Student: The target is a STAS/SEC14 domain-containing protein from Cytophagales: MEDTIVLYEDTHLKSTFFTTKKYILNYWTGSGFLTDELFKEGMTGVAKAALEHDAKGILVNTLKFDLPISPELQQWYNENIVPMHLAAGITRMAFLLTDDFYAQLSIEQTMAEQQAKAQVTQYFNDYAKAEQWLMAPDSGLL

The starting antibody Fv, numbered sequentially along its heavy (HC) and light (LC) chains, is: VH: EVQLVESGGGLIQPGGSLRLSCVVSGFTFNSYKLSWIRQAPGKGLEWVSVIYSSGSTLYADSVKGRFTISRDSSQNTLYLQMNSLRAEDTAVYYCARITRSSAAWGQGTLVTVSS VL: DIQMTQSPSPLSASVGDRVTITCQASQDIDILLNWYQQKPGKAPKLLIHDATSLEAGVPSRFSGSGSGTDFTFTISSLQPEDIATYYCQQLFSFPQTFGGGTKVEIK

Predicted structure:
Amino acid sequence: MEDTIVLYEDTHLKSTFFTTKKYILNYWTGSGFLTDELFKEGMTGVAKAALEHDAKGILVNTLKFDLPISPELQQWYNENIVPMHLAAGITRMAFLLTDDFYAQLSIEQTMAEQQAKAQVTQYFNDYAKAEQWLMAPDSGLL
Amino acid sequence: EVQLVESGGGLIQPGGSLRLSCVVSGFTFNSYKLSWIRQAPGKGLEWVSVIYSSGSTLYADSVKGRFTISRDSSQNTLYLQMNSLRAEDTAVYYCARITRSSAAWGQGTLVTVSS
Amino acid sequence: DIQMTQSPSPLSASVGDRVTITCQASQDIDILLNWYQQKPGKAPKLLIHDATSLEAGVPSRFSGSGSGTDFTFTISSLQPEDIATYYCQQLFSFPQTFGGGTKVEIK
Repeated sequence: MEDTIVLYEDTHLKSTFFTTKKYILNYWTGSGFLTDELFKEGMTGVAKAALEHDAKGILVNTLKFDLPISPELQQWYNENIVPMHLAAGITRMAFLLTDDFYAQLSIEQTMAEQQAKAQVTQYFNDYAKAEQWLMAPDSGLL
Repeated sequence: EVQLVESGGGLIQPGGSLRLSCVVSGFTFNSYKLSWIRQAPGKGLEWVSVIYSSGSTLYADSVKGRFTISRDSSQNTLYLQMNSLRAEDTAVYYCARITRSSAAWGQGTLVTVSS
Repeated sequence: DIQMTQSPSPLSASVGDRVTITCQASQDIDILLNWYQQKPGKAPKLLIHDATSLEAGVPSRFSGSGSGTDFTFTISSLQPEDIATYYCQQLFSFPQTFGGGTKVEIK
């Protein structure tokens, strides 16, 4: 019995805000042919809707995501979407990956230096752990 | 009713330190990002710092390394610790809760940095 | 950082005049722009959010328009109580910068 709001929905992406848990689930459906243009439309729609709410984080379900992210698309995302996420108050990004990708990436992330930025990204292969992390109090708050 | 009340301003010499407080009421303290915004006498508005509900922080380049935003949720109080104060930090300091569709401001507290 | 260029500053007009203030953003900010009124010794008061959305209790003579980089704030018939300084603020990214302000005076 949790309250949800659908922020955005098309063939490729369903974005749902969990109003009590204070996070957004971006679920990439794997349906249809996802293009850069459709990716941009979806990300823009979610970011604009998020500005009207008090989400603190986003959980991205990438298990069916099948669009190669070019350097140009990554730059577009960093310039157009991340600022709106931060303006909306979103400071945590959790990515749900397959077990194979998680094992490979988790080794790299353990060795990576955390930057002093407003937004922190973490990777998971378990939905419940990702959700728990998104809902956790900020450890920097004393 | 949303209220924000700043305090702690005063006269200080260059190089000194001062801590501002902002007591809030009328909303769940940790559910919103909160900002400090300042206005030098006779001048425009300048964003200073924000603390997110997560506890993450951002600072204007002009104050980075000298100012620290923090909060105590048990007292519903936002803080701005100002160190190494300079004459150009002289301003009325406002705390504010700004969302996409609303803005609530305190009435401000004056900080004067003068020899 | 996004620069907000506001004009004119200052502005003198007669009671009943149509007053127009502009803000230009150094990059596309969509509609994420606030307009504030500030009277001497007071905190800014939000009049308009999302470039065009009038706050409750704000008189209908105030309006906003624009999107992208060019924004306009209008007082359709200036009243004596409208003497104030007006600011725009972009909400697209931090630092959420303000325009330089427009002081509106009665001539």

Tutor: All structures and binding effects here are predictions, not experimental findings.

Student: What happens with HC S54D, HC G55R and LC Q96W together?

Tutor: HC Ser54 hydrogen-bonds to target Thr91, the HC Gly55 backbone bonds to target Asp138, and LC Gln96 grazes target Ala87. The mutant is predicted to bind more weakly. No reliable pose emerges, and no single swap can be blamed.

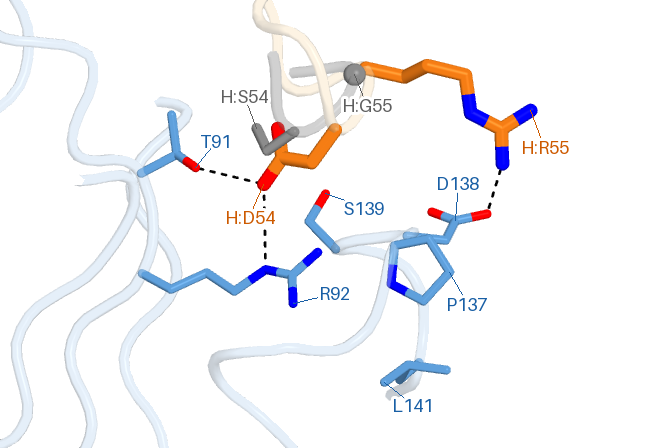
HC S54D and G55R near target Thr91 and Asp138, with old side chains gray, new ones orange and target residues blue. Throughout, dashed lines are the polar contacts of just the one model drawn; some don't hold up in repeat predictions, and the text doesn't count them.

Student: And HC Y52D with LC Q96L?

Tutor: HC Tyr52 hydrogen-bonds to the target's Leu86 backbone and rests against Leu86, Gly89 and Thr91. The calculation disfavors this pair and cannot place it confidently. Losing the ring's packing may contribute.

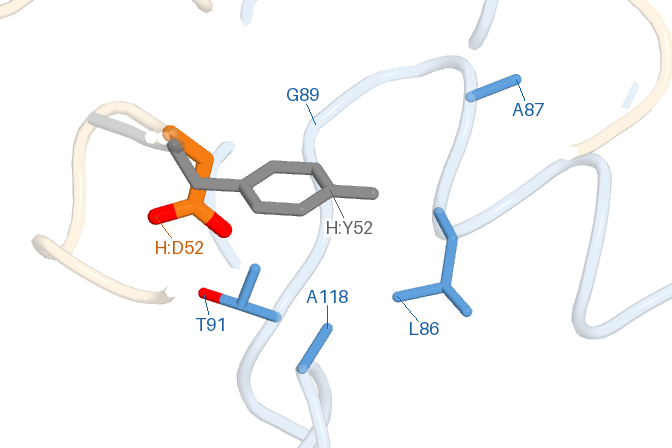
HC Y52D overlaid on the parent's pose, near target Leu86, Gly89 and Thr91.

Student: What about HC K33G?

Tutor: HC Lys33 donates a hydrogen bond to the target's Ala87 backbone. The mutant is expected to be a weaker binder. Its pose is uncertain, but glycine has no side chain to supply that bond.

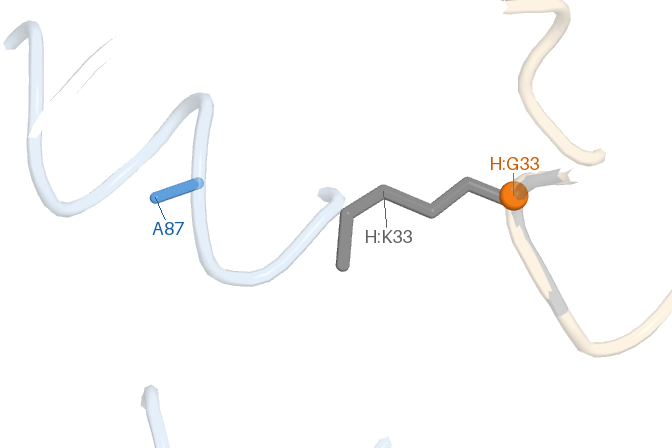
HC K33G overlaid on the parent's pose, beside target Ala87.

Student: Suppose HC Y52D comes with LC F92Y?

Tutor: Besides HC Tyr52, this alters LC Phe92, which lies against target Pro83 and Met84. Predicted binding is weaker, with no dependable pose. Both mutants containing Y52D fare poorly, so F92Y itself may not be responsible.

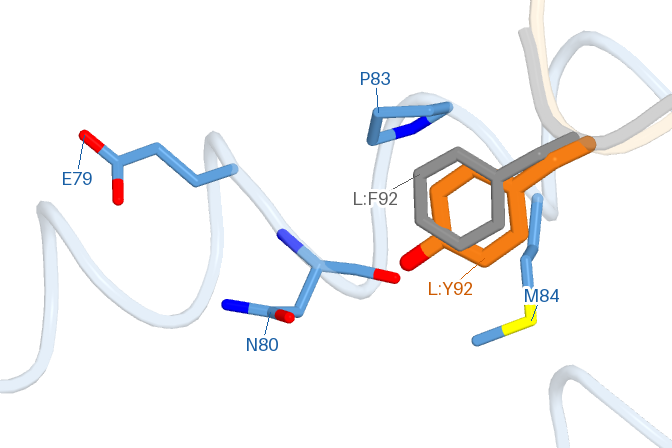
LC F92Y overlaid on the parent's pose, near target Pro83 and Met84.

Student: How about HC S54W with LC L32Y?

Tutor: HC Ser54 bonds to target Thr91, while LC Leu32 nestles against target Leu51 and Met84. This mutant is disfavored by the calculation, and its placement is unclear. Either larger ring might crowd the interface.

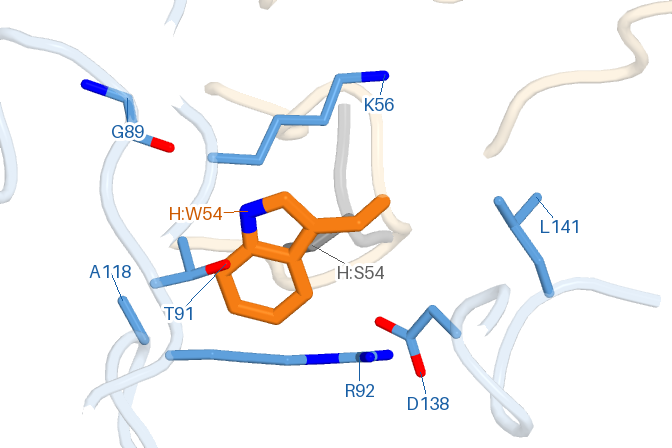
HC S54W overlaid on the parent's pose, near target Thr91 and Asp138.

Student: What does LC F94Y do?

Tutor: LC Phe94 only brushes target Leu86 and Ala87. Predicted binding is about unchanged, so the starting design remains the parent. Tyrosine just skims Leu86, and its hydroxyl apparently finds no useful partner.

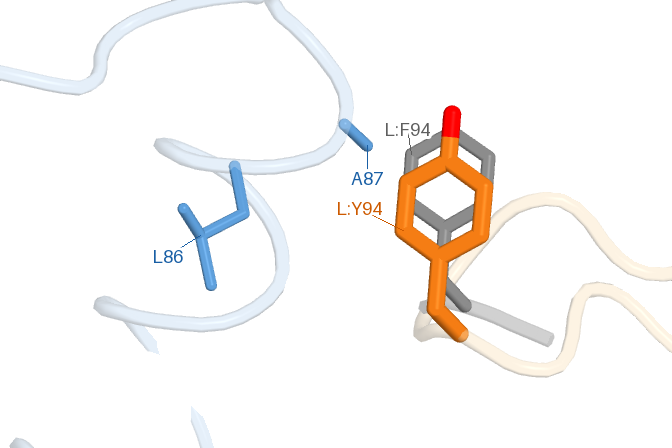
LC F94Y beside target Leu86 and Ala87.

Student: And HC K33R with LC T52S?

Tutor: HC Lys33 bonds to the target's Ala87 backbone; LC Thr52 makes no lasting contact. The mutant is predicted to bind far more tightly and becomes the parent. HC Arg33 hydrogen-bonds to the target's Leu51 and His53 backbones and forms a salt bridge with Asp54. The pose shifts: HC Tyr52 reaches target Ala87 and Ala88, and HC Ser54 loses its bond to target Thr91. Arginine's broad, hydrogen-donating tip probably explains the gain, since LC Ser52 stays out of contact, but neither swap is tested alone.

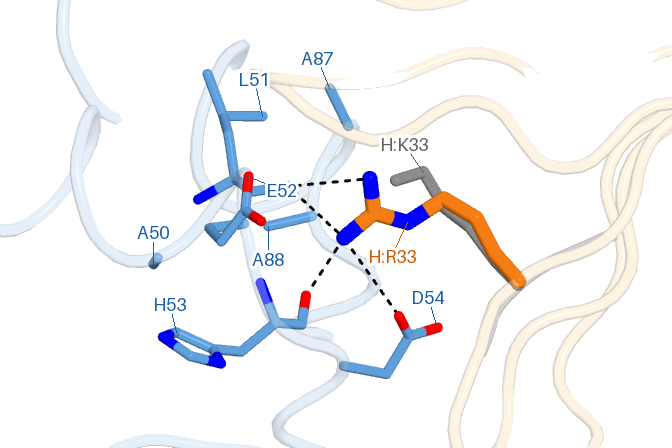
HC K33R near target Leu51, His53 and Asp54, with the old binder overlaid on the new pose.

Student: What about LC I31D?

Tutor: LC Ile31 hardly reaches target Lys48. The calculation favors the swap, and it is carried forward. Aspartate forms a salt bridge with that lysine, plausibly turning a marginal greasy contact into a useful charge pair.

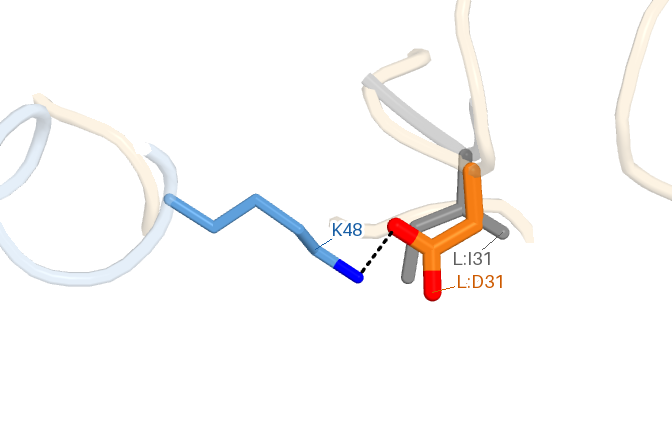
LC I31D beside target Lys48.

Student: How does HC T99R fare with LC F94Y?

Tutor: In this parent, HC Thr99 hydrogen-bonds to target Glu52, and LC Phe94 leans on target Ala87. A weaker binder is expected. HC Arg99 forms a salt bridge with Glu52 and LC Tyr94 keeps the Ala87 contact, but LC Ser93 leaves target Pro83. A new salt bridge evidently guarantees no improvement, though the swaps' effects cannot be separated.

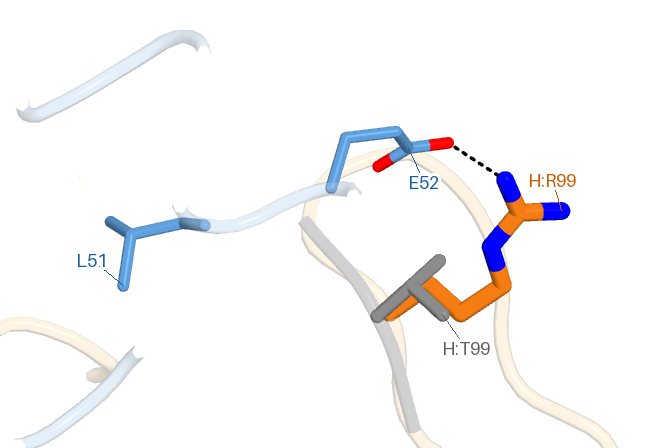
HC T99R near target Leu51 and Glu52.

Student: And HC Y52L?

Tutor: HC Tyr52 now bonds to the target's Leu86 and Ala87 backbones and covers Ala87, Ala88 and Gly89. The mutant is predicted to bind far more weakly. Leucine retains only Gly89, and HC Thr99 and Arg100 lose hydrogen bonds to target Glu52. In this setting, those losses seem to outweigh new contacts from HC Arg33 to target Ala87 and LC Phe94 to target Leu86.

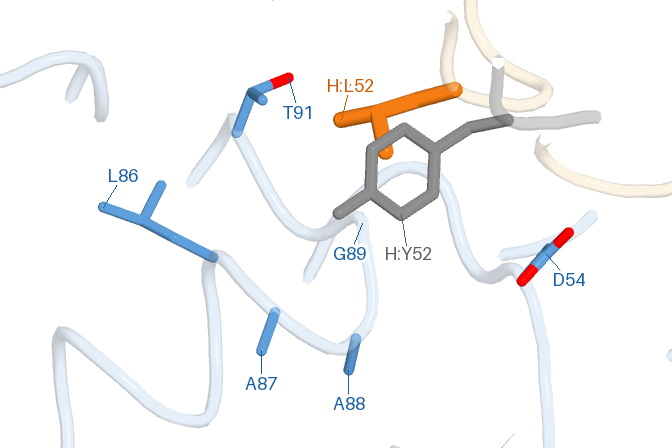
HC Y52L near target Leu86, Ala87 and Gly89.

Student: What if HC Y52L, HC T99R and LC E55Q are combined?

Tutor: HC Tyr52 and Thr99 start with the same bonds, and LC Glu55 has no stable target contact. This mutant is expected to be a stronger binder, and all three swaps enter the parent. HC Leu52 again touches only target Gly89, while HC Arg99 now bonds to the backbone of target Glu52. HC Tyr32 settles against target Asp54, and the new HC Arg33 and LC Phe94 contacts recur. Both HC swaps appeared in disfavored mutants, so their effects seem to depend on context. The contacts don't fully explain the reversal, and E55Q may contribute.

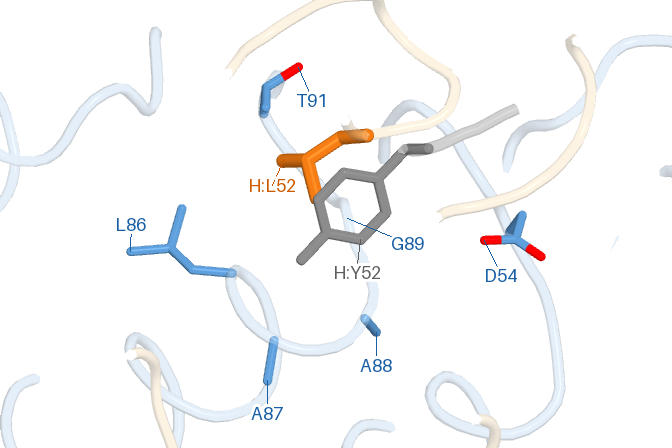
HC Y52L in the triple mutant, near target Asp54, Ala87 and Gly89.

Student: What happens with HC R33D?

Tutor: HC Arg33 bonds to the target backbone at Leu51, His53, Ala87 and Ala88, and pairs with Asp54. The calculation strongly disfavors this swap and yields no trustworthy pose. Aspartate's short side chain cannot donate those bonds and probably repels Asp54.

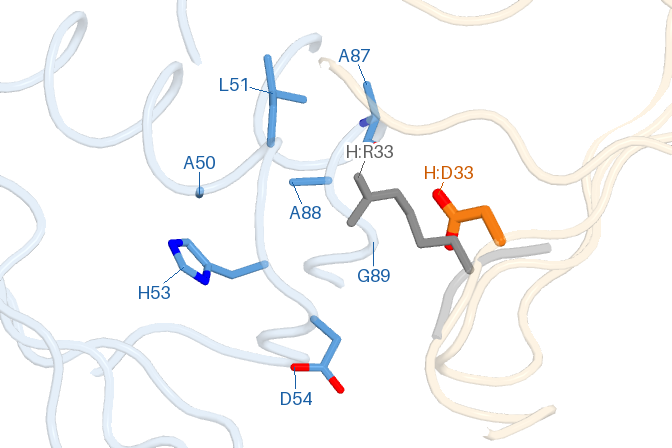
HC R33D among target Leu51, His53, Asp54 and Ala87.

Student: And LC L32V?

Tutor: LC Leu32 sits against target Lys48, Leu51 and Met84. The mutant is predicted to bind about equally well, so the parent keeps leucine. Valine only grazes those residues, but a new backbone hydrogen bond between LC Phe92 and target Met84 may compensate.

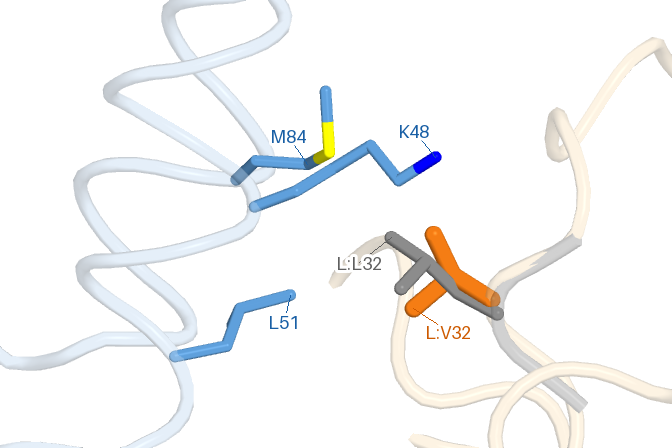
LC L32V near target Lys48, Leu51 and Met84.

Student: What about HC S31R with LC F92D?

Tutor: The HC Ser31 backbone bonds to target Lys22, and LC Phe92 covers target Asn80, Pro83 and Met84. A much weaker binder is expected, with no convincing pose. Putting a charge on that largely nonpolar patch is a likely cost, although S31R may also matter.

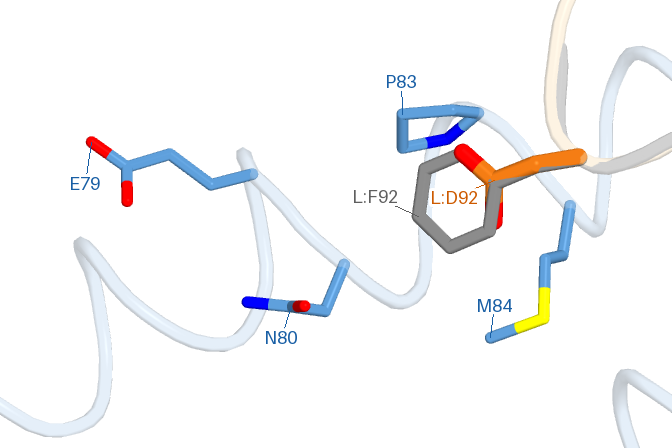
LC F92D overlaid on the parent's pose, near target Asn80, Pro83 and Met84.

Student: Which design comes out best overall?

Tutor: The one carrying HC K33R, Y52L and T99R with LC I31D, T52S and E55Q, predicted to bind far more tightly than the start: VH: EVQLVESGGGLIQPGGSLRLSCVVSGFTFNSYRLSWIRQAPGKGLEWVSVILSSGSTLYADSVKGRFTISRDSSQNTLYLQMNSLRAEDTAVYYCARIRRSSAAWGQGTLVTVSS VL: DIQMTQSPSPLSASVGDRVTITCQASQDIDDLLNWYQQKPGKAPKLLIHDASSLQAGVPSRFSGSGSGTDFTFTISSLQPEDIATYYCQQLFSFPQTFGGGTKVEIK

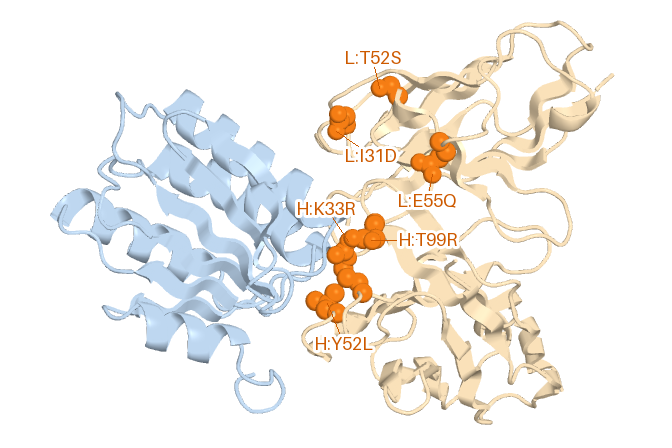
The final complex, with the target pale blue, the binder pale orange and side chains that differ from the start as orange spheres.

Student: So what does this target want from a binder?

Tutor: The predictions favor arginine at HC 33, reaching target Asp54 and nearby backbone carbonyls, and aspartate at LC 31, joining LC Asp30 against target Lys48. HC Arg99, Arg100 and Ser101 gather around target Glu52. Nonpolar LC Leu32, Phe92 and Phe94 cover the target's Leu51, Pro83, Met84, Leu86 and Ala87, with valine tolerated at LC 32.

They argue against glycine or aspartate at HC 33 and, less certainly, aspartate at HC 52 or LC 92. Leucine at HC 52 is favored only alongside HC T99R and LC E55Q, so those swaps are best kept together.